Student: The target is a nucleotidyltransferase family protein from Cyanophyceae: MNRQEILHKITTHQSQLEALGIKSLELFGSVAKNNTHINSDIDLLAEFSQPISLFQFIRIKLYLQDILGHPVDLGTREALKENLRQPILQELIRVF

The starting nanobody, numbered sequentially, is: QVQLAESGGGLVQPGGSLRLSCSASGGINSNMIMGWYRQAPGKQRELVASIVMSKFGVTNYADSVKGRFTISRDNVEKRVYLEMNNLKPEDTAVYYCNAQDFRGQYWGQGTQVTVSS

Backbone model:
Amino acid sequence: MNRQEILHKITTHQSQLEALGIKSLELFGSVAKNNTHINSDIDLLAEFSQPISLFQFIRIKLYLQDILGHPVDLGTREALKENLRQPILQELIRVF
Amino acid sequence: QVQLAESGGGLVQPGGSLRLSCSASGGINSNMIMGWYRQAPGKQRELVASIVMSKFGVTNYADSVKGRFTISRDNVEKRVYLEMNNLKPEDTAVYYCNAQDFRGQYWGQGTQVTVSS
Repeated sequence: MNRQEILHKITTHQSQLEALGIKSLELFGSVAKNNTHINSDIDLLAEFSQPISLFQFIRIKLYLQDILGHPVDLGTREALKENLRQPILQELIRVF
Repeated sequence: QVQLAESGGGLVQPGGSLRLSCSASGGINSNMIMGWYRQAPGKQRELVASIVMSKFGVTNYADSVKGRFTISRDNVEKRVYLEMNNLKPEDTAVYYCNAQDFRGQYWGQGTQVTVSS
């Protein structure tokens, strides 16, 4: 699955993702660089409208895996180690 | 069949620090949450801190420990740590390591933390 297919599938489900509490979603890693391998995980960075439980966080991760049909690594800016934030933030692609 | 073992409890003066460690044996996967609960005598067991075991360790903290306690994990050894700073008598409790998903929970045996002036 290439970058454009991933962006399209996520955007098609935007209303449901926002209803689950997502304020914004950004793509990074190998898929954002359009360097996809068949076994590559999809790296996504989420911002939430309000604090959510870790169970809800896992529920959202699994929902994204279901709609995309591939493993998803879901994170937040707060969960990124400080020395890794700038490289990742420089490669983000806004999905919504 | 997850088995959890805590260590690092003890006696400390107010304002002191302790580091708890929890090792997991068995199948911890990336959709699980690990963390620390505590129970003081006569009180219900309460969440202290938790962390998602996925690639990005998203965390949650009880309001009473924010800024004083830090949960972390060792990506290689499947260990979870609780760094406890600026300890107060109110933090006195048995601390339990926990691992859970939507289907159930696993508990350690607990380690005593006593903060006494």

All structures and binding outcomes here are computed, not measured.

The first edit is K55R. The binder's K55, in CDR2, forms salt bridges with the target's D43 and D73. Where is the variant predicted to land relative to the starting design?

Tutor: On par, so the start remains the running best. Arginine keeps both salt bridges, suggesting that either positive side chain suits these acidic strand residues.

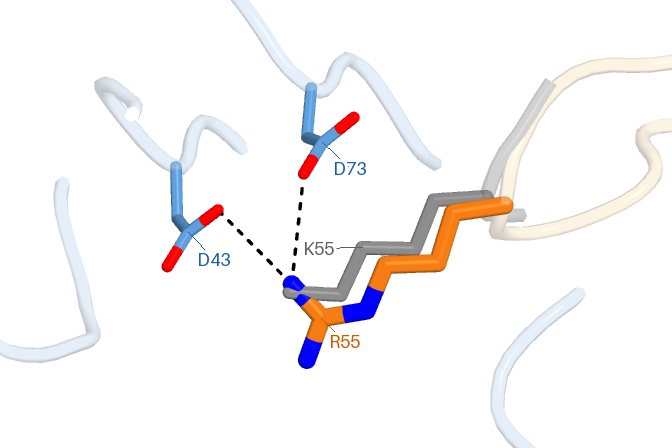
K55R beside target D43 and D73, with the old side chain gray, the new one orange and target residues blue. Dashes in these pictures mark polar contacts in a single prediction; the discussion ignores those that don't recur across predictions.

Student: The binder's S54, in CDR2, grazes target K61. Does S54P hurt or help predicted binding?

Tutor: It hurts badly, and no reliable pose emerges. Proline may force a backbone shape this loop cannot accommodate.

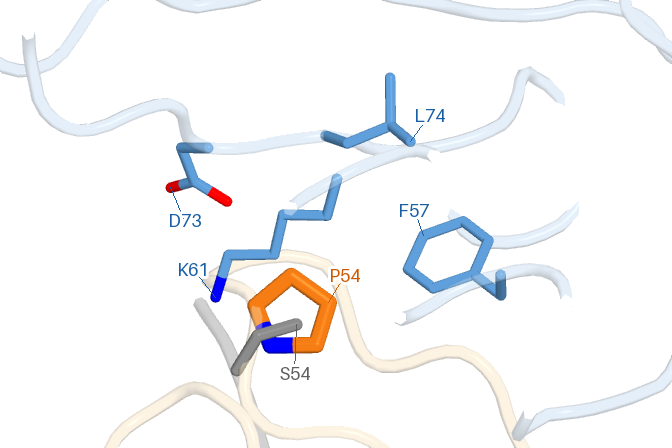
S54P with target F57, K61, D73 and L74.

Student: G57 in CDR2 brushes target A79, and D101 in CDR3 brushes target F55. With G57P and D101Y, would the modelled grip loosen?

Tutor: Yes. P57 still brushes A79, while Y101 makes no lasting contact. The binder's S30 gains a hydrogen bond to target K61, and its K55 loses the D73 salt bridge. Neither edit can be blamed individually.

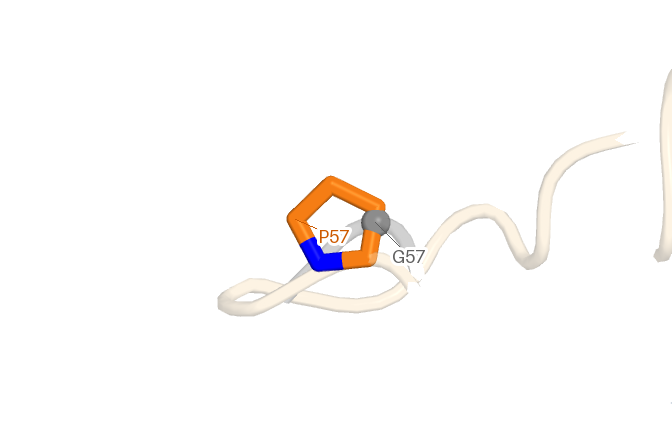
G57P, with no target residue close enough to draw.

Student: The binder's F56, in CDR2, rests against target F28, D73, L74, G75 and L80. Predicted gain, loss or no change from F56D?

Tutor: A large loss, with no convincing placement. Aspartate probably fails to cover this largely nonpolar patch and brings negative charge near D73.

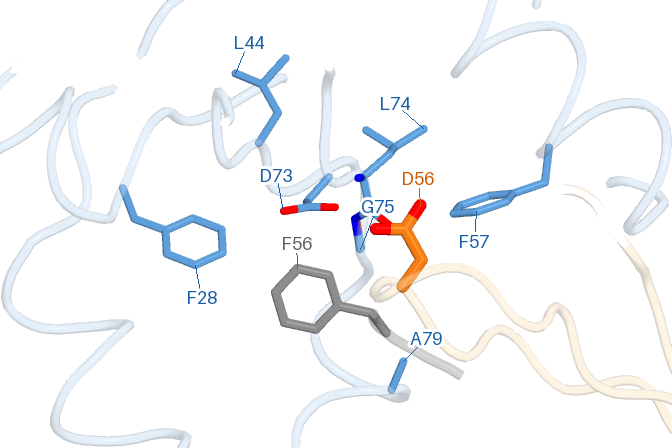
F56D, overlaid on the earlier pose, with target F28, F57, D73, L74 and G75.

Student: N31 in CDR1 hydrogen-bonds to target K61. Is the computed complex favoured or disfavoured by N31D?

Tutor: Disfavoured, although D31 forms a salt bridge with K61. The contacts don't explain this; perhaps the charge pair fails to repay the cost of shedding water.

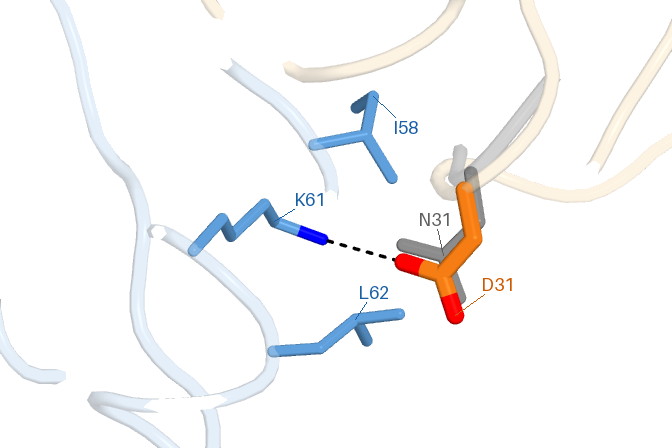
N31D with target I58, K61 and L62.

Student: I33 in CDR1 packs against target L54 and F55, and S50 in CDR2 skims that L54. Rate I33L with S50A: predicted to help, hurt or be neutral?

Tutor: It hurts. L33 adds target I58, A50 still skims L54, and the binder's N31 reaches target L62, but its K55 loses the D73 salt bridge. Extra contacts need not mean a better fit.

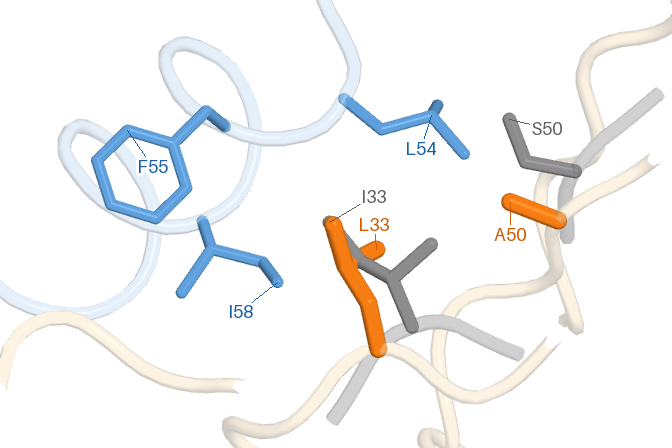
I33L and S50A with target L54, F55 and I58.

Student: In CDR3, Q100 leans on target F55, while R103 has no consistent contact. Where is Q100P with R103V predicted to land against the running best?

Tutor: Far below it, without a dependable pose. Proline might distort CDR3, but the valine's effect cannot be separated out.

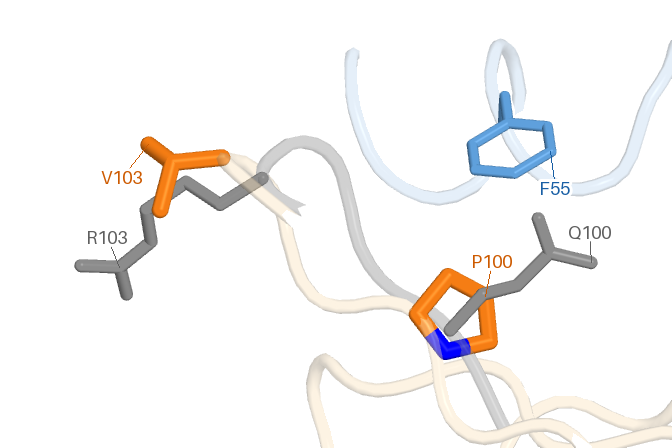
Q100P and R103V with target F55.

Student: Back to the binder's I33, against target L54 and F55. Does I33L alone hurt or help modelled binding?

Tutor: It hurts severely, leaving the placement uncertain. Isoleucine's branching near the backbone may fit this helical surface better. Why adding S50A softens the loss is unclear.

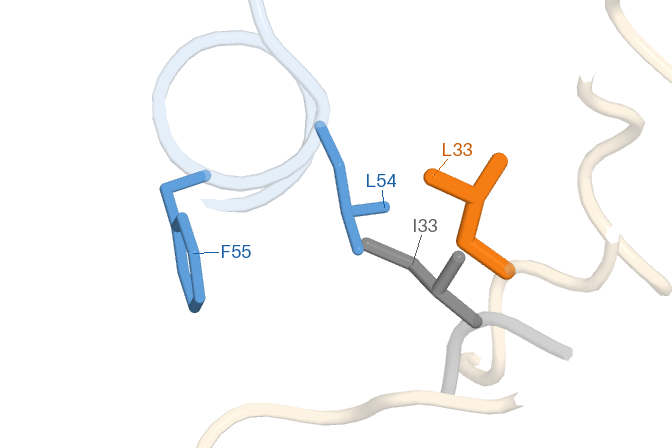
I33L with target L54 and F55.

Student: The binder's S54 and G57 lightly touch target K61 and A79, respectively. Would S54W with G57Q loosen the predicted grip?

Tutor: Yes, greatly, and no credible pose remains. Tryptophan may crowd position 54, though G57Q could also contribute.

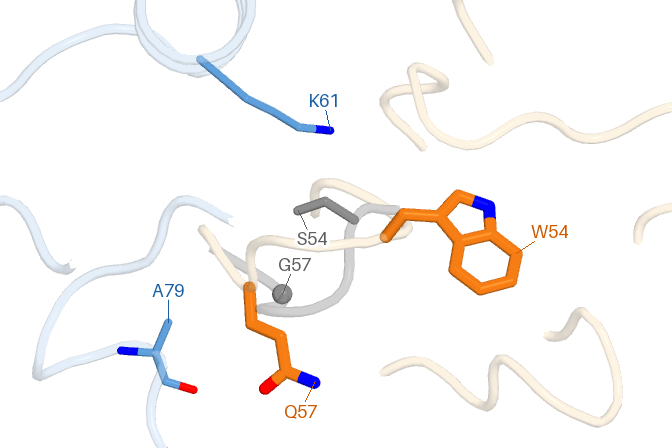
S54W and G57Q, overlaid on the earlier pose, with target K61 and A79.

Student: What about S54G, replacing that same binder serine beside target K61: computed gain, loss or no change?

Tutor: Gain, making this the running best. G54 still only grazes K61, but the binder's S30 gains a backbone hydrogen bond to it. Glycine's small size and flexibility may let the loops settle.

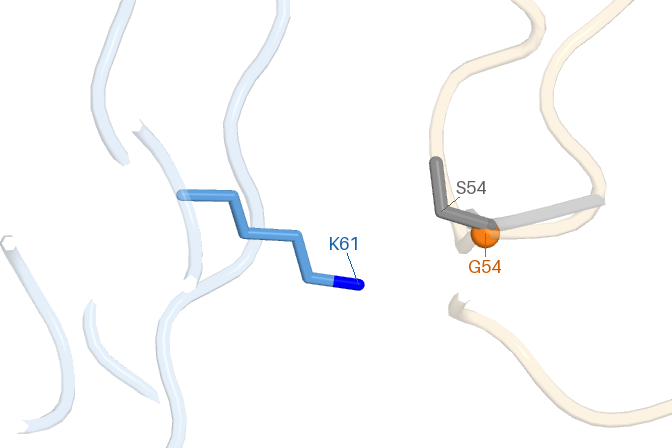
S54G with target K61.

Student: The binder's F56 covers target F28, D73, L74, G75 and L80. Does F56Y favour or disfavour the predicted complex?

Tutor: It favours it, and joins S54G in the running best. Tyrosine keeps those contacts, and also packs against and hydrogen-bonds to target D43. Its hydroxyl likely serves the patch's polar edge while the ring preserves the packing.

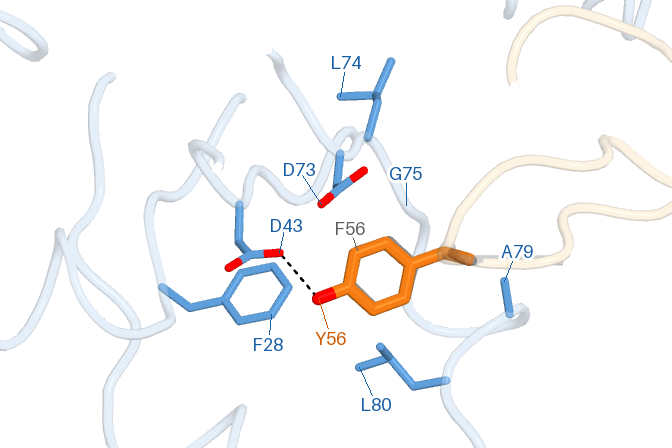
F56Y with target F28, D43, D73, L74, G75 and L80.

Student: The binder's S50 skims target L54, and its Q100 now lacks a stable contact. How do the predictions rate S50A with Q100N?

Tutor: Neutral, so neither is kept. A50 skims L54 as before, and N100 meets target F55 without evident benefit.

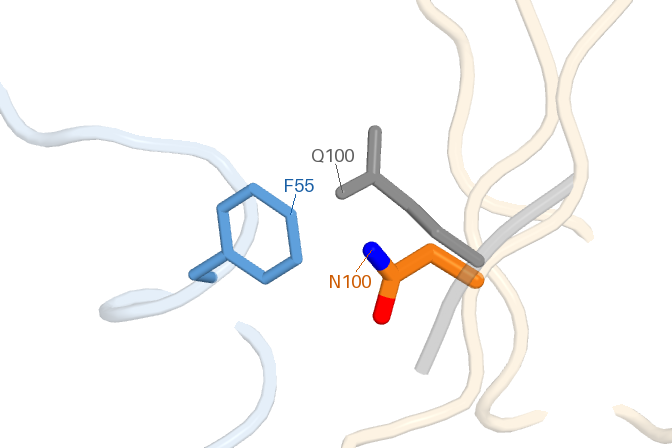
Q100N with target F55.

Student: The binder's G57 brushes target A79, while F102 in CDR3 lies against target F55, I58, R59 and L62. Where is G57W with F102L expected to land?

Tutor: Above the running best, so both edits carry forward. W57 only brushes A79, and L102 keeps the same partners. Leucine plausibly suits that mostly nonpolar helix face, but the contacts don't explain the gain or show which edit earns it.

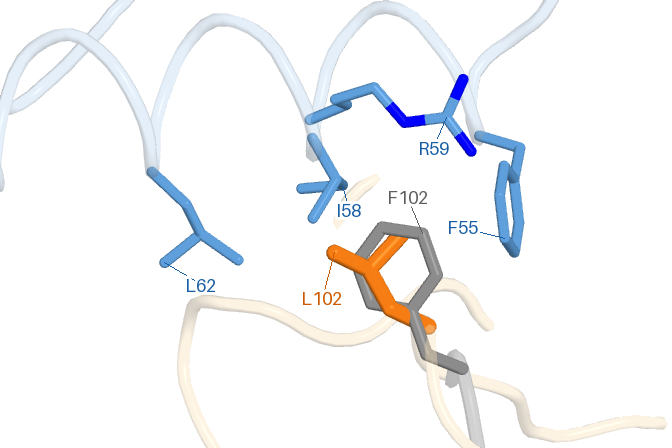
F102L with target F55, I58, R59 and L62.

Student: The binder's Y56 packs into the patch around target F28 and hydrogen-bonds to D43. Does Y56I hurt or help predicted binding?

Tutor: It hurts greatly. I56 touches target F28, G75, A79 and L80 but loses D43, D73 and L74, while the binder's I33 picks up target F55. Nonpolar character alone seems insufficient without the ring's reach.

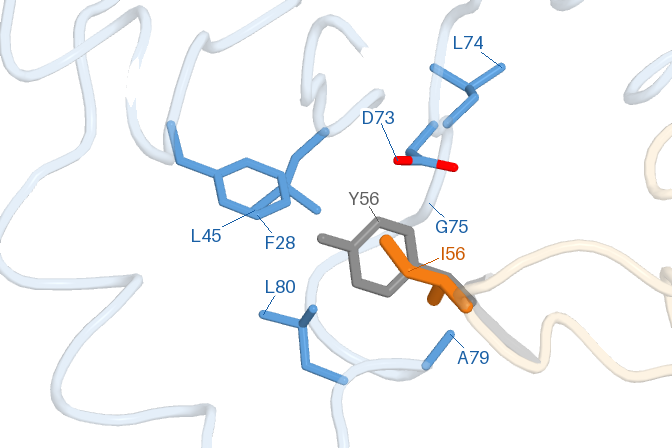
Y56I with target F28, D73, L74, G75, A79 and L80.

Student: The binder's G54 just touches target K61. Would G54N loosen the modelled grip?

Tutor: Yes. N54 packs against K61 and hydrogen-bonds to the backbone of target L74, and the binder's I33 gains target F55. However, its S30 loses the backbone bond to K61. A side chain here may disturb the neighbouring loop's fit.

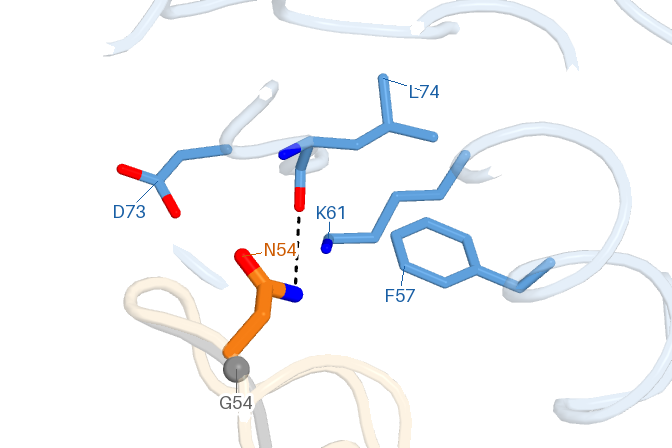
G54N with target F57, K61, D73 and L74.

Student: Next is Y56T, replacing the binder's tyrosine that spans the target's F28 patch and bonds to D43. Predicted gain, loss or no change?

Tutor: A large loss, with no trustworthy pose. Threonine has a hydroxyl but is probably too short to fill the patch or reach D43.

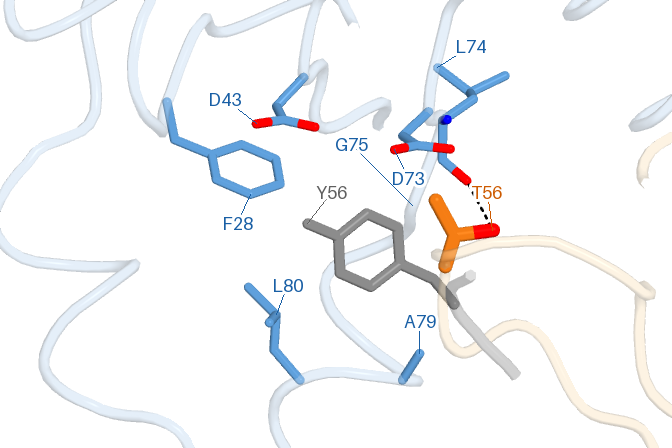
Y56T with target F28, D43, D73, L74, G75 and L80.

Student: The binder's D101 makes glancing contact with target F55. Is the computed complex favoured or disfavoured by D101Q?

Tutor: Neither, and the running best stands. Q101 is equally peripheral, so the charge here seems to matter little.

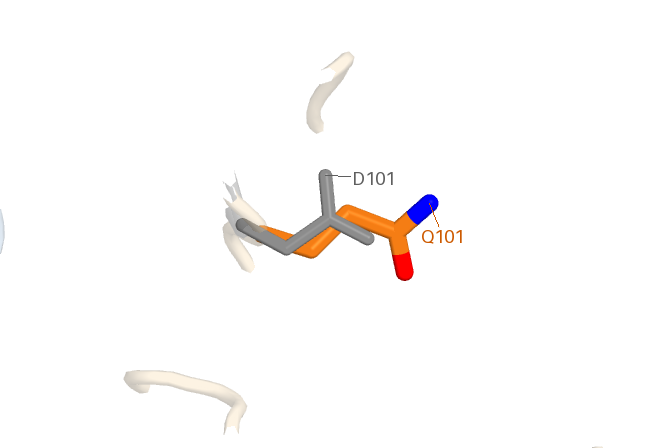
D101Q, with no target residue near enough to draw.

Student: S30 in CDR1 makes its backbone hydrogen bond to target K61, and the binder's S50 skims target L54. What is the predicted rating for S30A with S50I?

Tutor: It hurts heavily, and the pose becomes unreliable. Isoleucine may be too bulky at position 50, although S30A could share the blame.

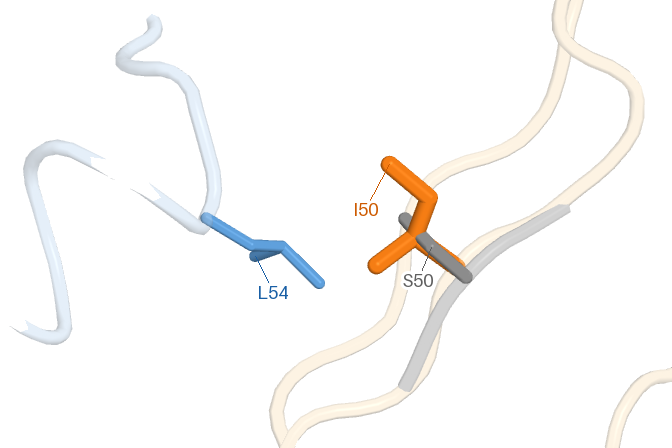
S50I, overlaid on the earlier pose, with target L54.

Student: Where is S50F alone, replacing that binder serine at the edge of target L54, predicted to land?

Tutor: Far below the running best, with no settled placement. Since alanine appears tolerated, this position probably has room only for small side chains.

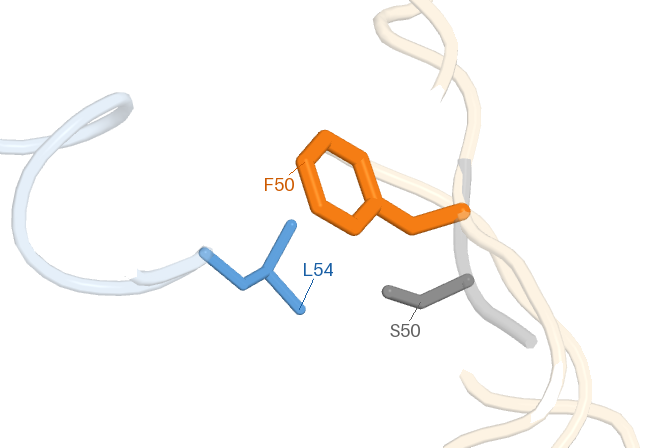
S50F with target L54.

Student: Which design is best overall?

Tutor: The one carrying S54G, F56Y, G57W and F102L. It is predicted to bind far better than the start, with a confidently modelled interface: QVQLAESGGGLVQPGGSLRLSCSASGGINSNMIMGWYRQAPGKQRELVASIVMGKYWVTNYADSVKGRFTISRDNVEKRVYLEMNNLKPEDTAVYYCNAQDLRGQYWGQGTQVTVSS

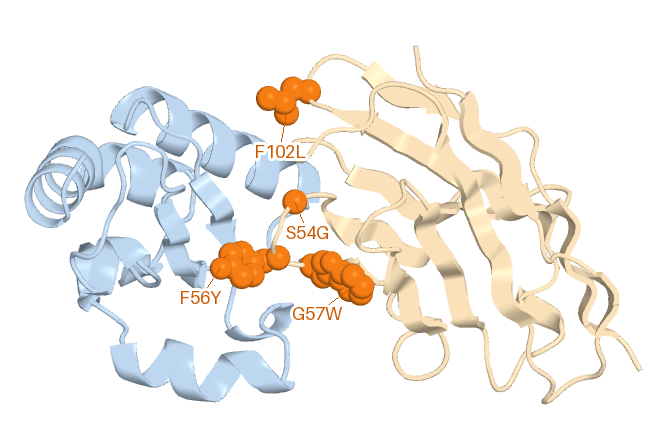
The final complex, with the target pale blue, the binder pale orange and side chains changed from the start as orange spheres.

Student: What does this target want from a binder?

Tutor: The predictions favour an aromatic ring at binder position 56, preferably tyrosine, covering target F28, D73, L74, G75 and L80 and hydrogen-bonding to D43. Beside it, binder position 55 suits lysine or arginine facing the target's aspartates.

The target's helix face, from L54 to L62, takes nonpolar packing from the binder's I33, V52, V58 and L102, supported by framework N60. L102's advantage is seen only together with W57. Target K61 is favoured with neutral hydrogen-bond partners, the binder's S30 and N31.

On the binder, the predictions favour glycine at 54 and a small residue at 50. They argue against bulk at either position, proline at 54, aspartate at 31, leucine at 33 and giving up the ring at 56.